# Mutating a minibinder against peroxynitrite isomerase

The target is peroxynitrite isomerase from Kineosporiaceae.

Target sequence: MPLAWLIGRWEGAGVVGYPTIESANFGQEVEFRHDGRPFLHYRSQAWELDGAGNRVRPLASETGFWRPGENGDLEVLLTHPTGYVEIYVGSVEGPRVNLHTDMVARTPTAKEYTAAQRMYGLVESDLMWVMDMAAVGQPMQSHASAQLKRVE

Starting binder: DENLSKEELLKILKEEAKKNPKAKYYYIQIAIFLSSFPDIEDILTADEIYELIQAAIEAAKGDEEARKNFRKLFNKYKKKVLEKI

Predicted starting complex, target first:
Amino acid sequence: MPLAWLIGRWEGAGVVGYPTIESANFGQEVEFRHDGRPFLHYRSQAWELDGAGNRVRPLASETGFWRPGENGDLEVLLTHPTGYVEIYVGSVEGPRVNLHTDMVARTPTAKEYTAAQRMYGLVESDLMWVMDMAAVGQPMQSHASAQLKRVE
Amino acid sequence: DENLSKEELLKILKEEAKKNPKAKYYYIQIAIFLSSFPDIEDILTADEIYELIQAAIEAAKGDEEARKNFRKLFNKYKKKVLEKI
Repeated sequence: MPLAWLIGRWEGAGVVGYPTIESANFGQEVEFRHDGRPFLHYRSQAWELDGAGNRVRPLASETGFWRPGENGDLEVLLTHPTGYVEIYVGSVEGPRVNLHTDMVARTPTAKEYTAAQRMYGLVESDLMWVMDMAAVGQPMQSHASAQLKRVE
Repeated sequence: DENLSKEELLKILKEEAKKNPKAKYYYIQIAIFLSSFPDIEDILTADEIYELIQAAIEAAKGDEEARKNFRKLFNKYKKKVLEKI
């Protein structure tokens, strides 16, 4: 299982921003589960933090499946309460994942969202990730990042 | 002065990330990139790695042109690394 290093629960914090929104700190919980089948069940929950680090409100969630293929190929299927379904394609090599959207589908009421790129990695045993996004008339640019410690 | 090592530059960016949420994004992006490609020093020269980290430090200060410059350099060097693996 090339994704075995992801299995477990991770907690930490990150920053989100975009030209159309005010930057904010968020807390995040991430879980990857494996039940013996050739994929991981993934879920993520975030919440906005105030200046003292208290949870203010739910910010974002996503859930889906990480599907490793042969030769380091990787597919990720995600659903979002904000009205999006994404297919990512990319690769895994050691403790490193690179993904880009192959398709973004959205409901009629969802805001414009065109494409995204993500990178995940282990750095000194912490799970770190970054996401770039092209949405709401903006070109691909930095959107979010986080650093998470393993808690399980 | 001008000959700070890549390790010293990374430490500067890491310390800035503790104080500045905008800098945290750039630190995380660099940290993943440099840590996740074990052969990166065989693909990128020391000068290219130094340039990328220095651009991240400048981008972390918040200037829009510095952010655009970092994005261009990062995509360039990421493409170079991925094409060689």

All the structures here are computed, so read every effect on binding as a prediction and not as a measurement.

## 1. Asparagine in place of Arg71

As long as asparagine in place of Arg71 is the only mutation, the binder is predicted to track the starting design closely. The change trades a long, positively charged side chain in the binder's helix 4 for a short, neutral amide. Neither sequence can be placed reliably on the target, so there are no trustworthy contacts to compare. The starting design remains the parent, meaning the best design so far and the one each new variant is made from and judged against.

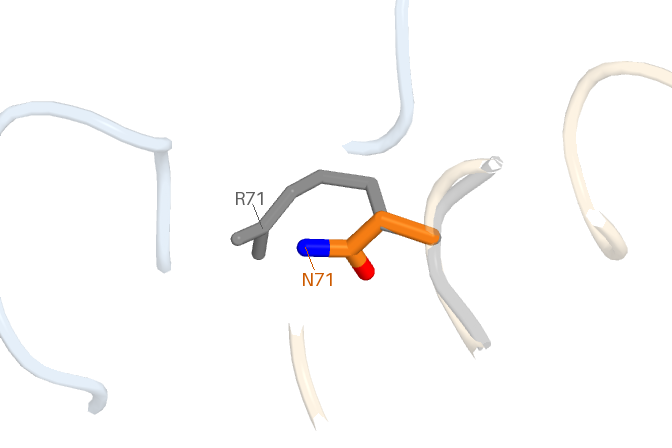
Asparagine (orange) in place of binder Arg71 (gray), with the old binder laid onto the new pose and no target residue (blue in the close-ups) near enough to draw. Throughout, dashed lines are the polar contacts of just the one model drawn; the discussion ignores those that don't recur across predictions.

## 2. Threonine in place of Ser36

Honestly, the mutant with threonine in place of Ser36 looks like a large improvement in predicted binding. The parent has no dependable docking position, but this variant settles onto the target. Thr36, in the binder's helix 2, rests against target Pro95 and Arg96 and makes a hydrogen bond to that arginine.

Threonine keeps serine's hydroxyl and adds a methyl group. That plausibly suits a spot where a proline ring and the stalk of an arginine offer nonpolar surface beside a hydrogen-bonding partner. This variant becomes the parent.

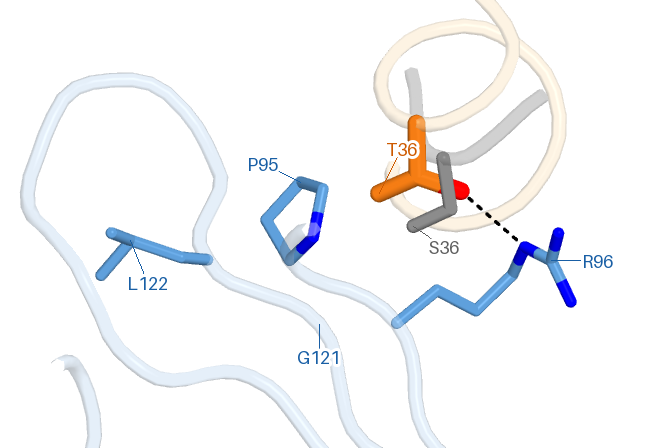
Threonine in place of binder Ser36, with target Pro95, Arg96, Gly121 and Leu122.

## 3. Phenylalanine in place of Tyr25

Once phenylalanine is put in place of Tyr25, binding is expected to decrease relative to the parent. Tyr25, in helix 2, lies against target Val130, Ser142 and Ser145 and hydrogen bonds to target Asp132. Phenylalanine keeps the packing and even adds target Ala144, but without a hydroxyl it cannot make the bond.

Two other links disappear: the hydrogen bond from binder Thr36 to target Arg96, and a salt bridge from binder Arg71 to target Asp132. The ring alone seems insufficient here, perhaps because the hydroxyl helps hold the binder in register. Tyr25 stays.

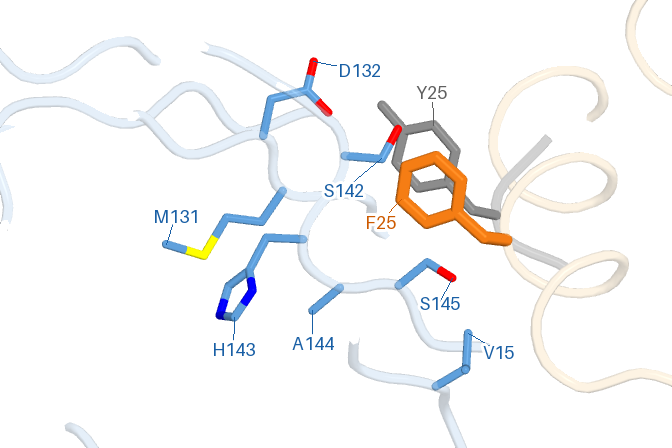
Phenylalanine in place of binder Tyr25, among target residues including Asp132, Ser142, Ala144 and Ser145.

## 4. Phenylalanine in place of Lys78

With phenylalanine in place of Lys78, predicted binding is enhanced. The lysine, in helix 4, makes a hydrogen bond to target Asn98. The ring gives that up and only grazes target Asn98 and Met119, while binder Tyr25 gains a backbone hydrogen bond to target Ser145.

A nonpolar side chain may be a better neighbor for the methionine, but such light contact does not really explain the gain. Phe78 joins Thr36 in the new parent.

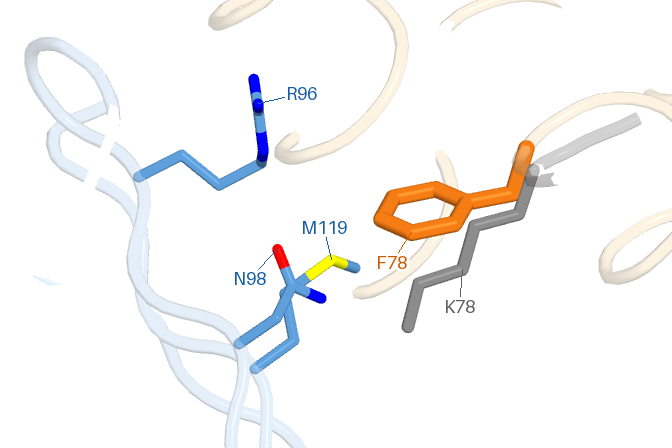
Phenylalanine in place of binder Lys78, near target Arg96, Asn98 and Met119.

## 5. Leucine in place of Phe74

For leucine in place of Phe74, predicted affinity is compromised. Phe74, also in helix 4, merely brushes target Met119, and the smaller leucine keeps no consistent contact with the target. Binder Phe78 now leans on that methionine, but three packing contacts go: binder Ile28 with target Trp129, binder Ile32 with target Tyr120, and binder Arg71 with target Met140.

A residue can matter while touching very little, in this case possibly by supporting the neighbors that do the touching. The parent keeps Phe74.

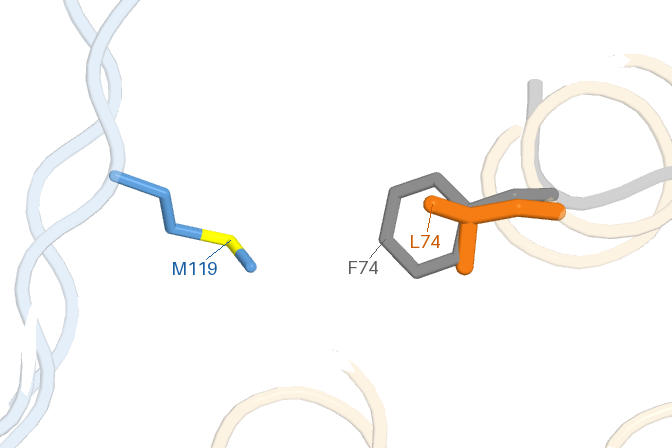
Leucine in place of binder Phe74, with target Met119.

## 6. Methionine in place of Thr36

As long as it carries methionine in place of Thr36, the binder is predicted to underperform the parent by a wide margin. Threonine nestles against both Pro95 and Arg96 of the target. Methionine still touches the arginine and makes a backbone hydrogen bond to it, but leaves the proline, and the binder shifts.

Binder Tyr25 loses its backbone bond to target Ser145, while binder Ile28 and Ile32 come away from target Trp129 and Tyr120, respectively. The long side chain probably cannot fit without displacing helix 2. Thr36 is retained.

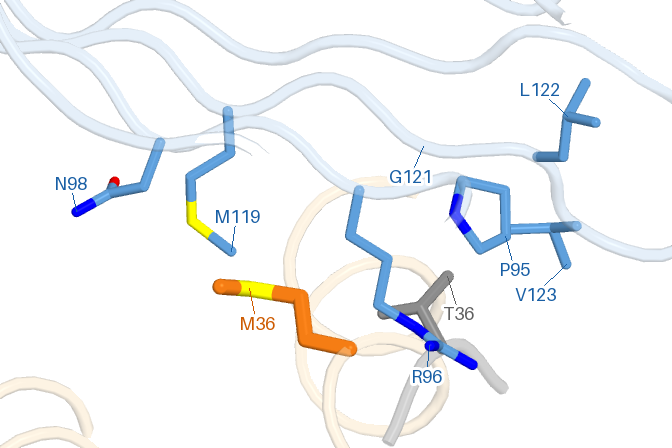
Methionine in place of binder Thr36, among target residues including Pro95, Arg96, Gly121 and Val123.

## 7. Tyrosine in place of Phe37

The mutant with tyrosine in place of Phe37 looks like a step backward in computed binding. Phe37 sits in the loop just after helix 2, with its ring against target Arg96. Tyrosine preserves that contact and adds a hydrogen bond to the arginine, while the backbone bond between binder Tyr25 and target Ser145 is lost.

An extra hydrogen bond is no guarantee of a gain. Both partners must give up bonds to water to form it, and satisfying it may pull other contacts out of line. The mutation is dropped.

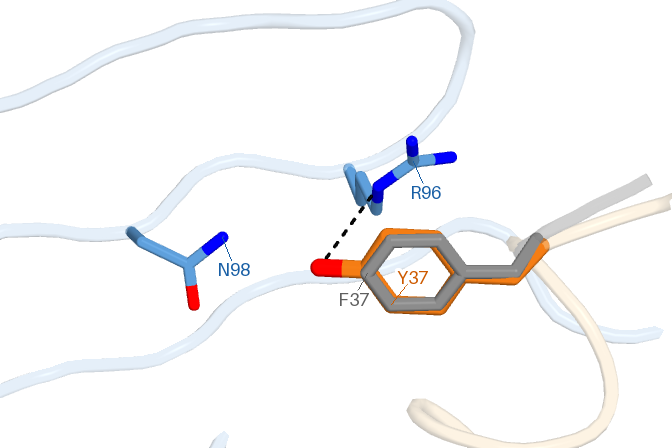
Tyrosine in place of binder Phe37, beside target Arg96 and Asn98.

## 8. Alanine in place of Ile32

Once alanine stands in place of Ile32, binding is expected to fall far below the parent's. From helix 2, the isoleucine covers a broad patch of the target's strands, made up of Arg96, Met119, Tyr120, Gly121, Met128 and Trp129. With alanine the binder docks differently, and the residue is left with only a backbone hydrogen bond to target Gln147.

Because glycine has no side chain, target Gly121 probably leaves a shallow hollow near the two methionines. Alanine's lone methyl group seems too small to fill it. Ile32 stays.

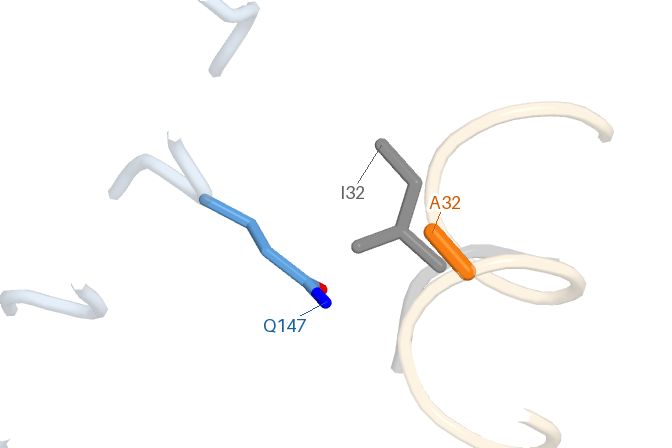
Alanine in place of binder Ile32, with the old binder laid onto the new pose and target Gln147 drawn.

## 9. Tryptophan in place of Phe37

With tryptophan in place of Phe37, modeled binding is sharply reduced. The larger ring keeps phenylalanine's contact with target Arg96 and extends to target Glu93, and binder Thr36 now touches target Gly121. However, binder Tyr25 loses its backbone bond to target Ser145, and binder Ile28 parts from target Trp129.

Both enlargements of this loop residue add a local contact and cost something farther along helix 2, which suggests that extra bulk here disturbs how the helix lies. The parent keeps Phe37.

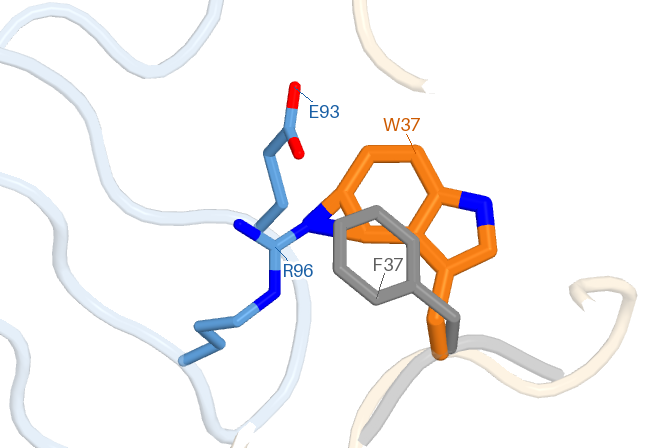
Tryptophan in place of binder Phe37, beside target Glu93 and Arg96.

## 10. Aspartate in place of Thr36

For aspartate in place of Thr36, predicted affinity is severely compromised. You might expect a carboxylate to pair with target Arg96, but no salt bridge appears. Of threonine's two partners, aspartate keeps target Pro95 and loses the arginine. Binder Ala31 takes over from binder Ser35 against target Val123, and the backbone bond from binder Tyr25 to target Ser145 goes.

A likely reason is that a charge is costly to shield from water when it has no partner. Aspartate also lacks threonine's methyl group for packing. The variant is set aside.

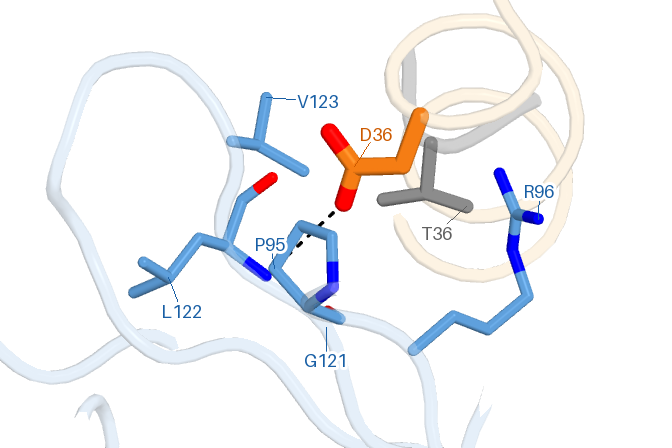
Aspartate in place of binder Thr36, with target Pro95, Arg96, Gly121, Leu122 and Val123.

## 11. Lysine in place of Gln29

As long as lysine is included in place of Gln29, the binder is predicted to outbind the parent. The glutamine, in helix 2, makes only glancing contact with target Met119 and Val130. Lysine rests against that valine and forms a salt bridge with target Asp132.

Both parts of the side chain appear useful, with the hydrocarbon stem covering a nonpolar residue and the positive tip reaching an acid. Lys29 is carried forward with Thr36 and Phe78.

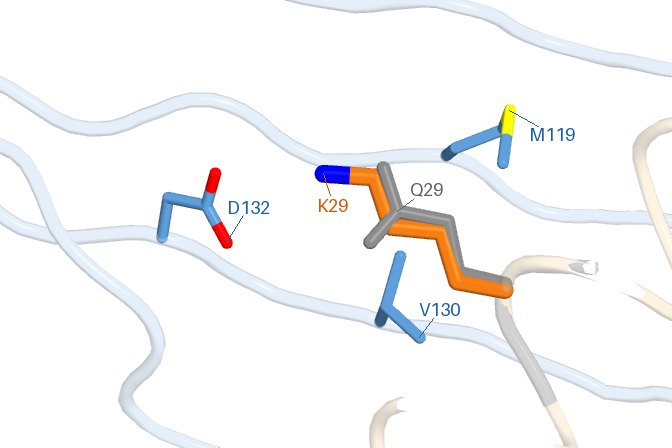
Lysine in place of binder Gln29, with target Met119, Val130 and Asp132.

## 12. Tryptophan in place of Ile32

Frankly, the mutant with tryptophan in place of Ile32 looks like a long step backward in predicted binding. Tryptophan retains contact with target Arg96, Met119 and Tyr120 and hydrogen bonds to that tyrosine's backbone. It gives up isoleucine's hold on target Gly121, Met128 and Trp129.

Binder Lys29 and Phe74 gain packing against target Met119, as does binder Phe78 against target Asn98. Meanwhile, binder Tyr25 loses both its packing and its backbone bond with target Ser145, and binder Ile28 leaves target Trp129. The double ring is probably too large to let the helix sit flush. Ile32 is kept.

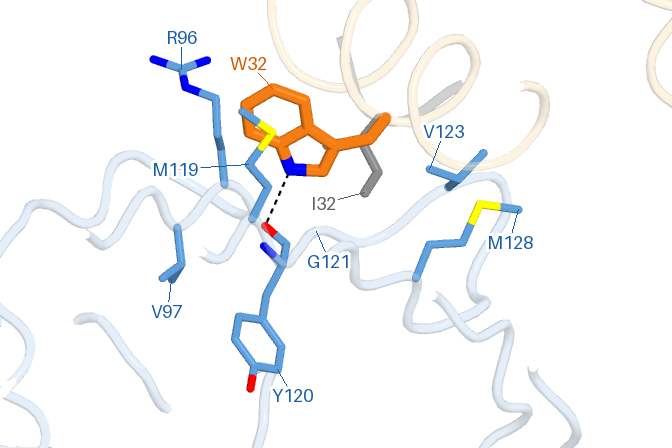
Tryptophan in place of binder Ile32, among target residues including Arg96, Met119, Tyr120, Gly121 and Met128.

## 13. Glutamate in place of Leu82

Once glutamate is put in place of Leu82, binding is expected to stay about level with the parent. Neither side chain has a lasting contact with the target from this position in helix 4. That is presumably why even a swap from nonpolar to charged makes so little difference. The parent is unchanged.

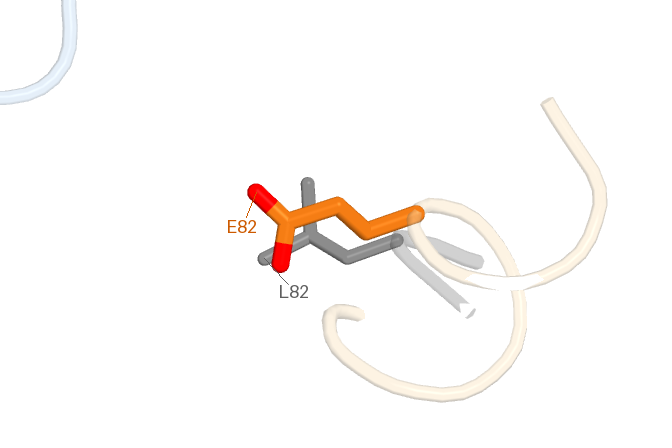
Glutamate in place of binder Leu82, with no target residue near enough to draw.

## 14. Phenylalanine in place of Lys24

With phenylalanine in place of Lys24, computed binding is enhanced. The lysine, in helix 2, lies over target Gly14 and Val15. Phenylalanine covers both and also reaches target Ser145 and Ala146. These mostly small residues likely form a flat, uncharged stretch of sheet that suits a ring better than a flexible, charged chain.

Binder Arg67 gains a hydrogen bond to target Gln141. In exchange, binder Pro21 and Ile28 release target Val15 and Ala146, respectively, and binder Tyr25 loses its backbone bond to target Ser145. That bond also vanishes in several poorer variants, but it is apparently dispensable. Phe24 becomes part of the parent.

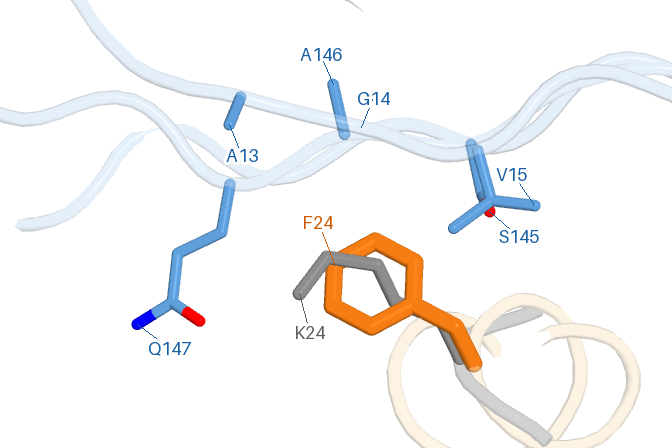
Phenylalanine in place of binder Lys24, over target residues including Gly14, Val15, Ser145 and Ala146.

## 15. Asparagine in place of Phe24

For asparagine in place of Phe24, modeled affinity is compromised. The small amide still touches target Val15 and makes a hydrogen bond to target Ser145, but it no longer covers target Gly14 or Ala146.

Binder Pro21 returns to target Val15, binder Tyr25 recovers its backbone bond to target Ser145, and binder Lys29 meets target Met119. The bond from binder Arg67 to target Gln141 is lost. Broad coverage of this patch seems to be worth more than the added polar contacts, and Phe24 stays.

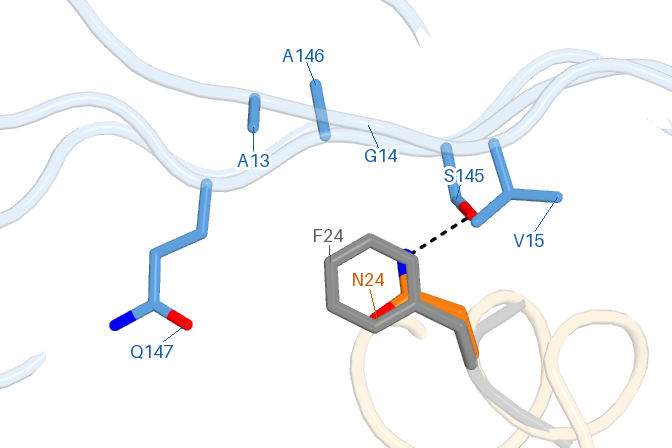
Asparagine in place of binder Phe24, over target residues including Gly14, Val15, Ser145 and Ala146.

## 16. Methionine in place of Ser35

As long as methionine in place of Ser35 is the only change, the binder is predicted to track the parent closely. The serine, in helix 2, touches target Val123. Methionine keeps that contact and reaches target Glu124, while binder Ala31 picks up target Met128.

Binder Glu7 also ends up near target Glu124. Repulsion between the two acids may offset the new packing, or that packing may simply be worth little. The mutation is not carried forward.

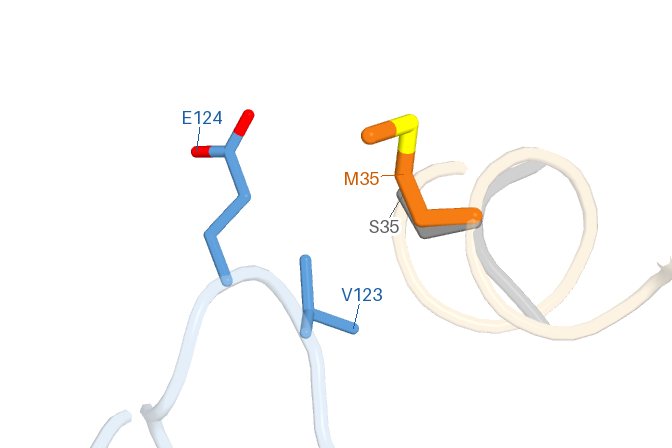
Methionine in place of binder Ser35, beside target Val123 and Glu124.

## 17. Valine in place of Ile32

Honestly, the mutant with valine in place of Ile32 looks like a wash in the predictions. In this parent, isoleucine contacts target Met119, Tyr120, Gly121, Met128 and Trp129. Valine, one carbon smaller, lets go of the two aromatic residues but holds the glycine and both methionines.

Set beside alanine and tryptophan, this suggests that the main requirement is a medium-sized, branched, nonpolar group over the center of the patch. The parent keeps Ile32.

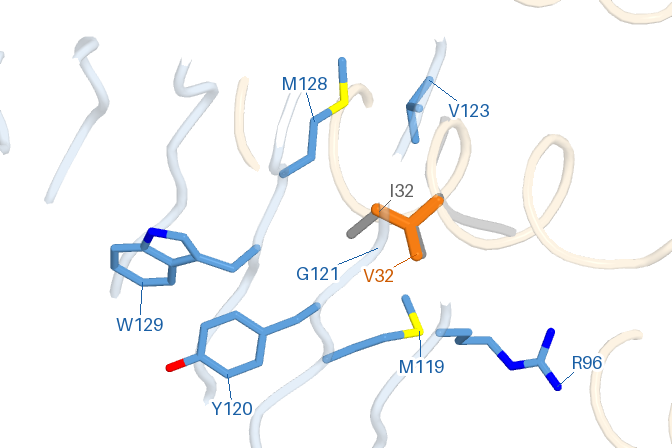
Valine in place of binder Ile32, among target residues including Met119, Tyr120, Gly121, Met128 and Trp129.

## 18. Glycine in place of Lys29

Once glycine stands in place of Lys29, binding is expected to decrease relative to the parent. Removing the side chain removes the salt bridge to target Asp132 and leaves only faint contact with target Val130 and Met119. Binder Arg67 also loses its hydrogen bond to target Gln141.

The missing charge pair and packing are the simplest explanation, though glycine's flexibility may also loosen helix 2. Lys29 stays.

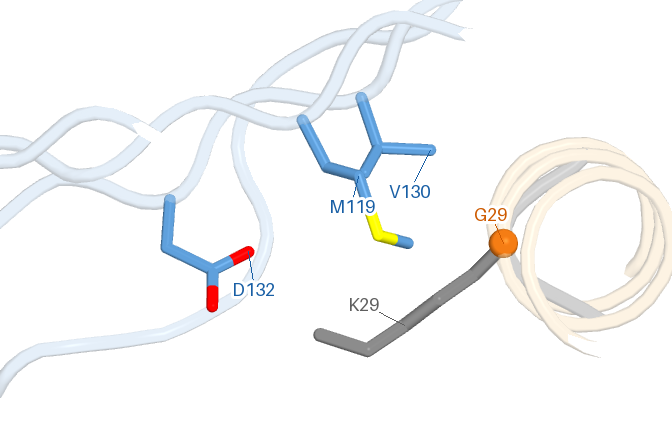
Glycine in place of binder Lys29, with target Met119, Val130 and Asp132.

## The resulting design

The best design overall is variant 14: DENLSKEELLKILKEEAKKNPKAFYYYIKIAIFLSTFPDIEDILTADEIYELIQAAIEAAKGDEEARKNFRKLFNKYFKKVLEKI

It carries phenylalanine in place of Lys24, lysine in place of Gln29, threonine in place of Ser36 and phenylalanine in place of Lys78. It is predicted to bind far better than the starting design, and its interface is modeled with confidence.

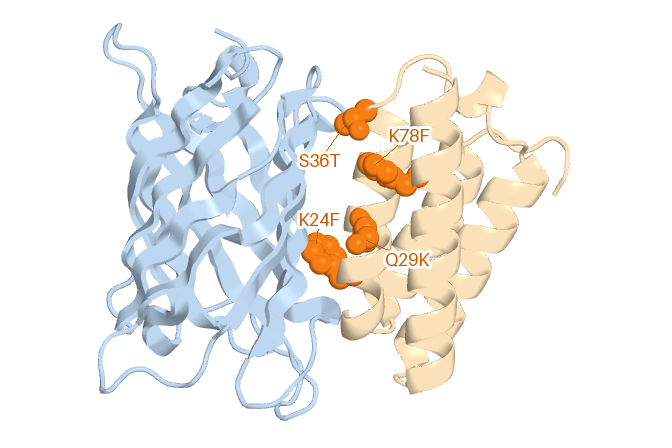
The whole final complex, with the target in pale blue, the binder in pale orange and the side chains that differ from the start as orange spheres.

## What this target wants from a binder

The predictions favor a helix laid across the target's strands, with binder positions 24, 25, 28, 29, 32, 35 and 36 and loop position 37 carrying most of the interface. At one end they favor an aromatic ring at 24 over target Gly14, Val15, Ser145 and Ala146. Tyrosine at 25 and lysine at 29 each rest on target Val130 and offer a polar tip to target Asp132.

The middle is largely nonpolar. Binder Ile28, which is never mutated, lies on target Met128, Trp129, Val130 and Ser145, while position 32 does best with isoleucine or valine over target Gly121. At the other end, the predictions favor compact threonine at 36 against target Pro95 and Arg96, and phenylalanine at 37 against the same arginine.

Helix 4 contributes a hydrogen bond from binder Arg67 to target Gln141. Phenylalanines at binder positions 74 and 78 are also favored, although their slight contacts do not establish why. The mutations tried at 35 and 82 make little predicted difference.

The changes to avoid, by these predictions, are a tiny or very bulky residue at 32, a ring larger than phenylalanine's at 37, and serine, methionine or aspartate at 36. Losing the ring at 24 or 74, the hydroxyl at 25 or the lysine at 29 is also disfavored. On this surface, a side chain that fits and lets the whole helix lie in place appears to be worth more than an extra local hydrogen bond.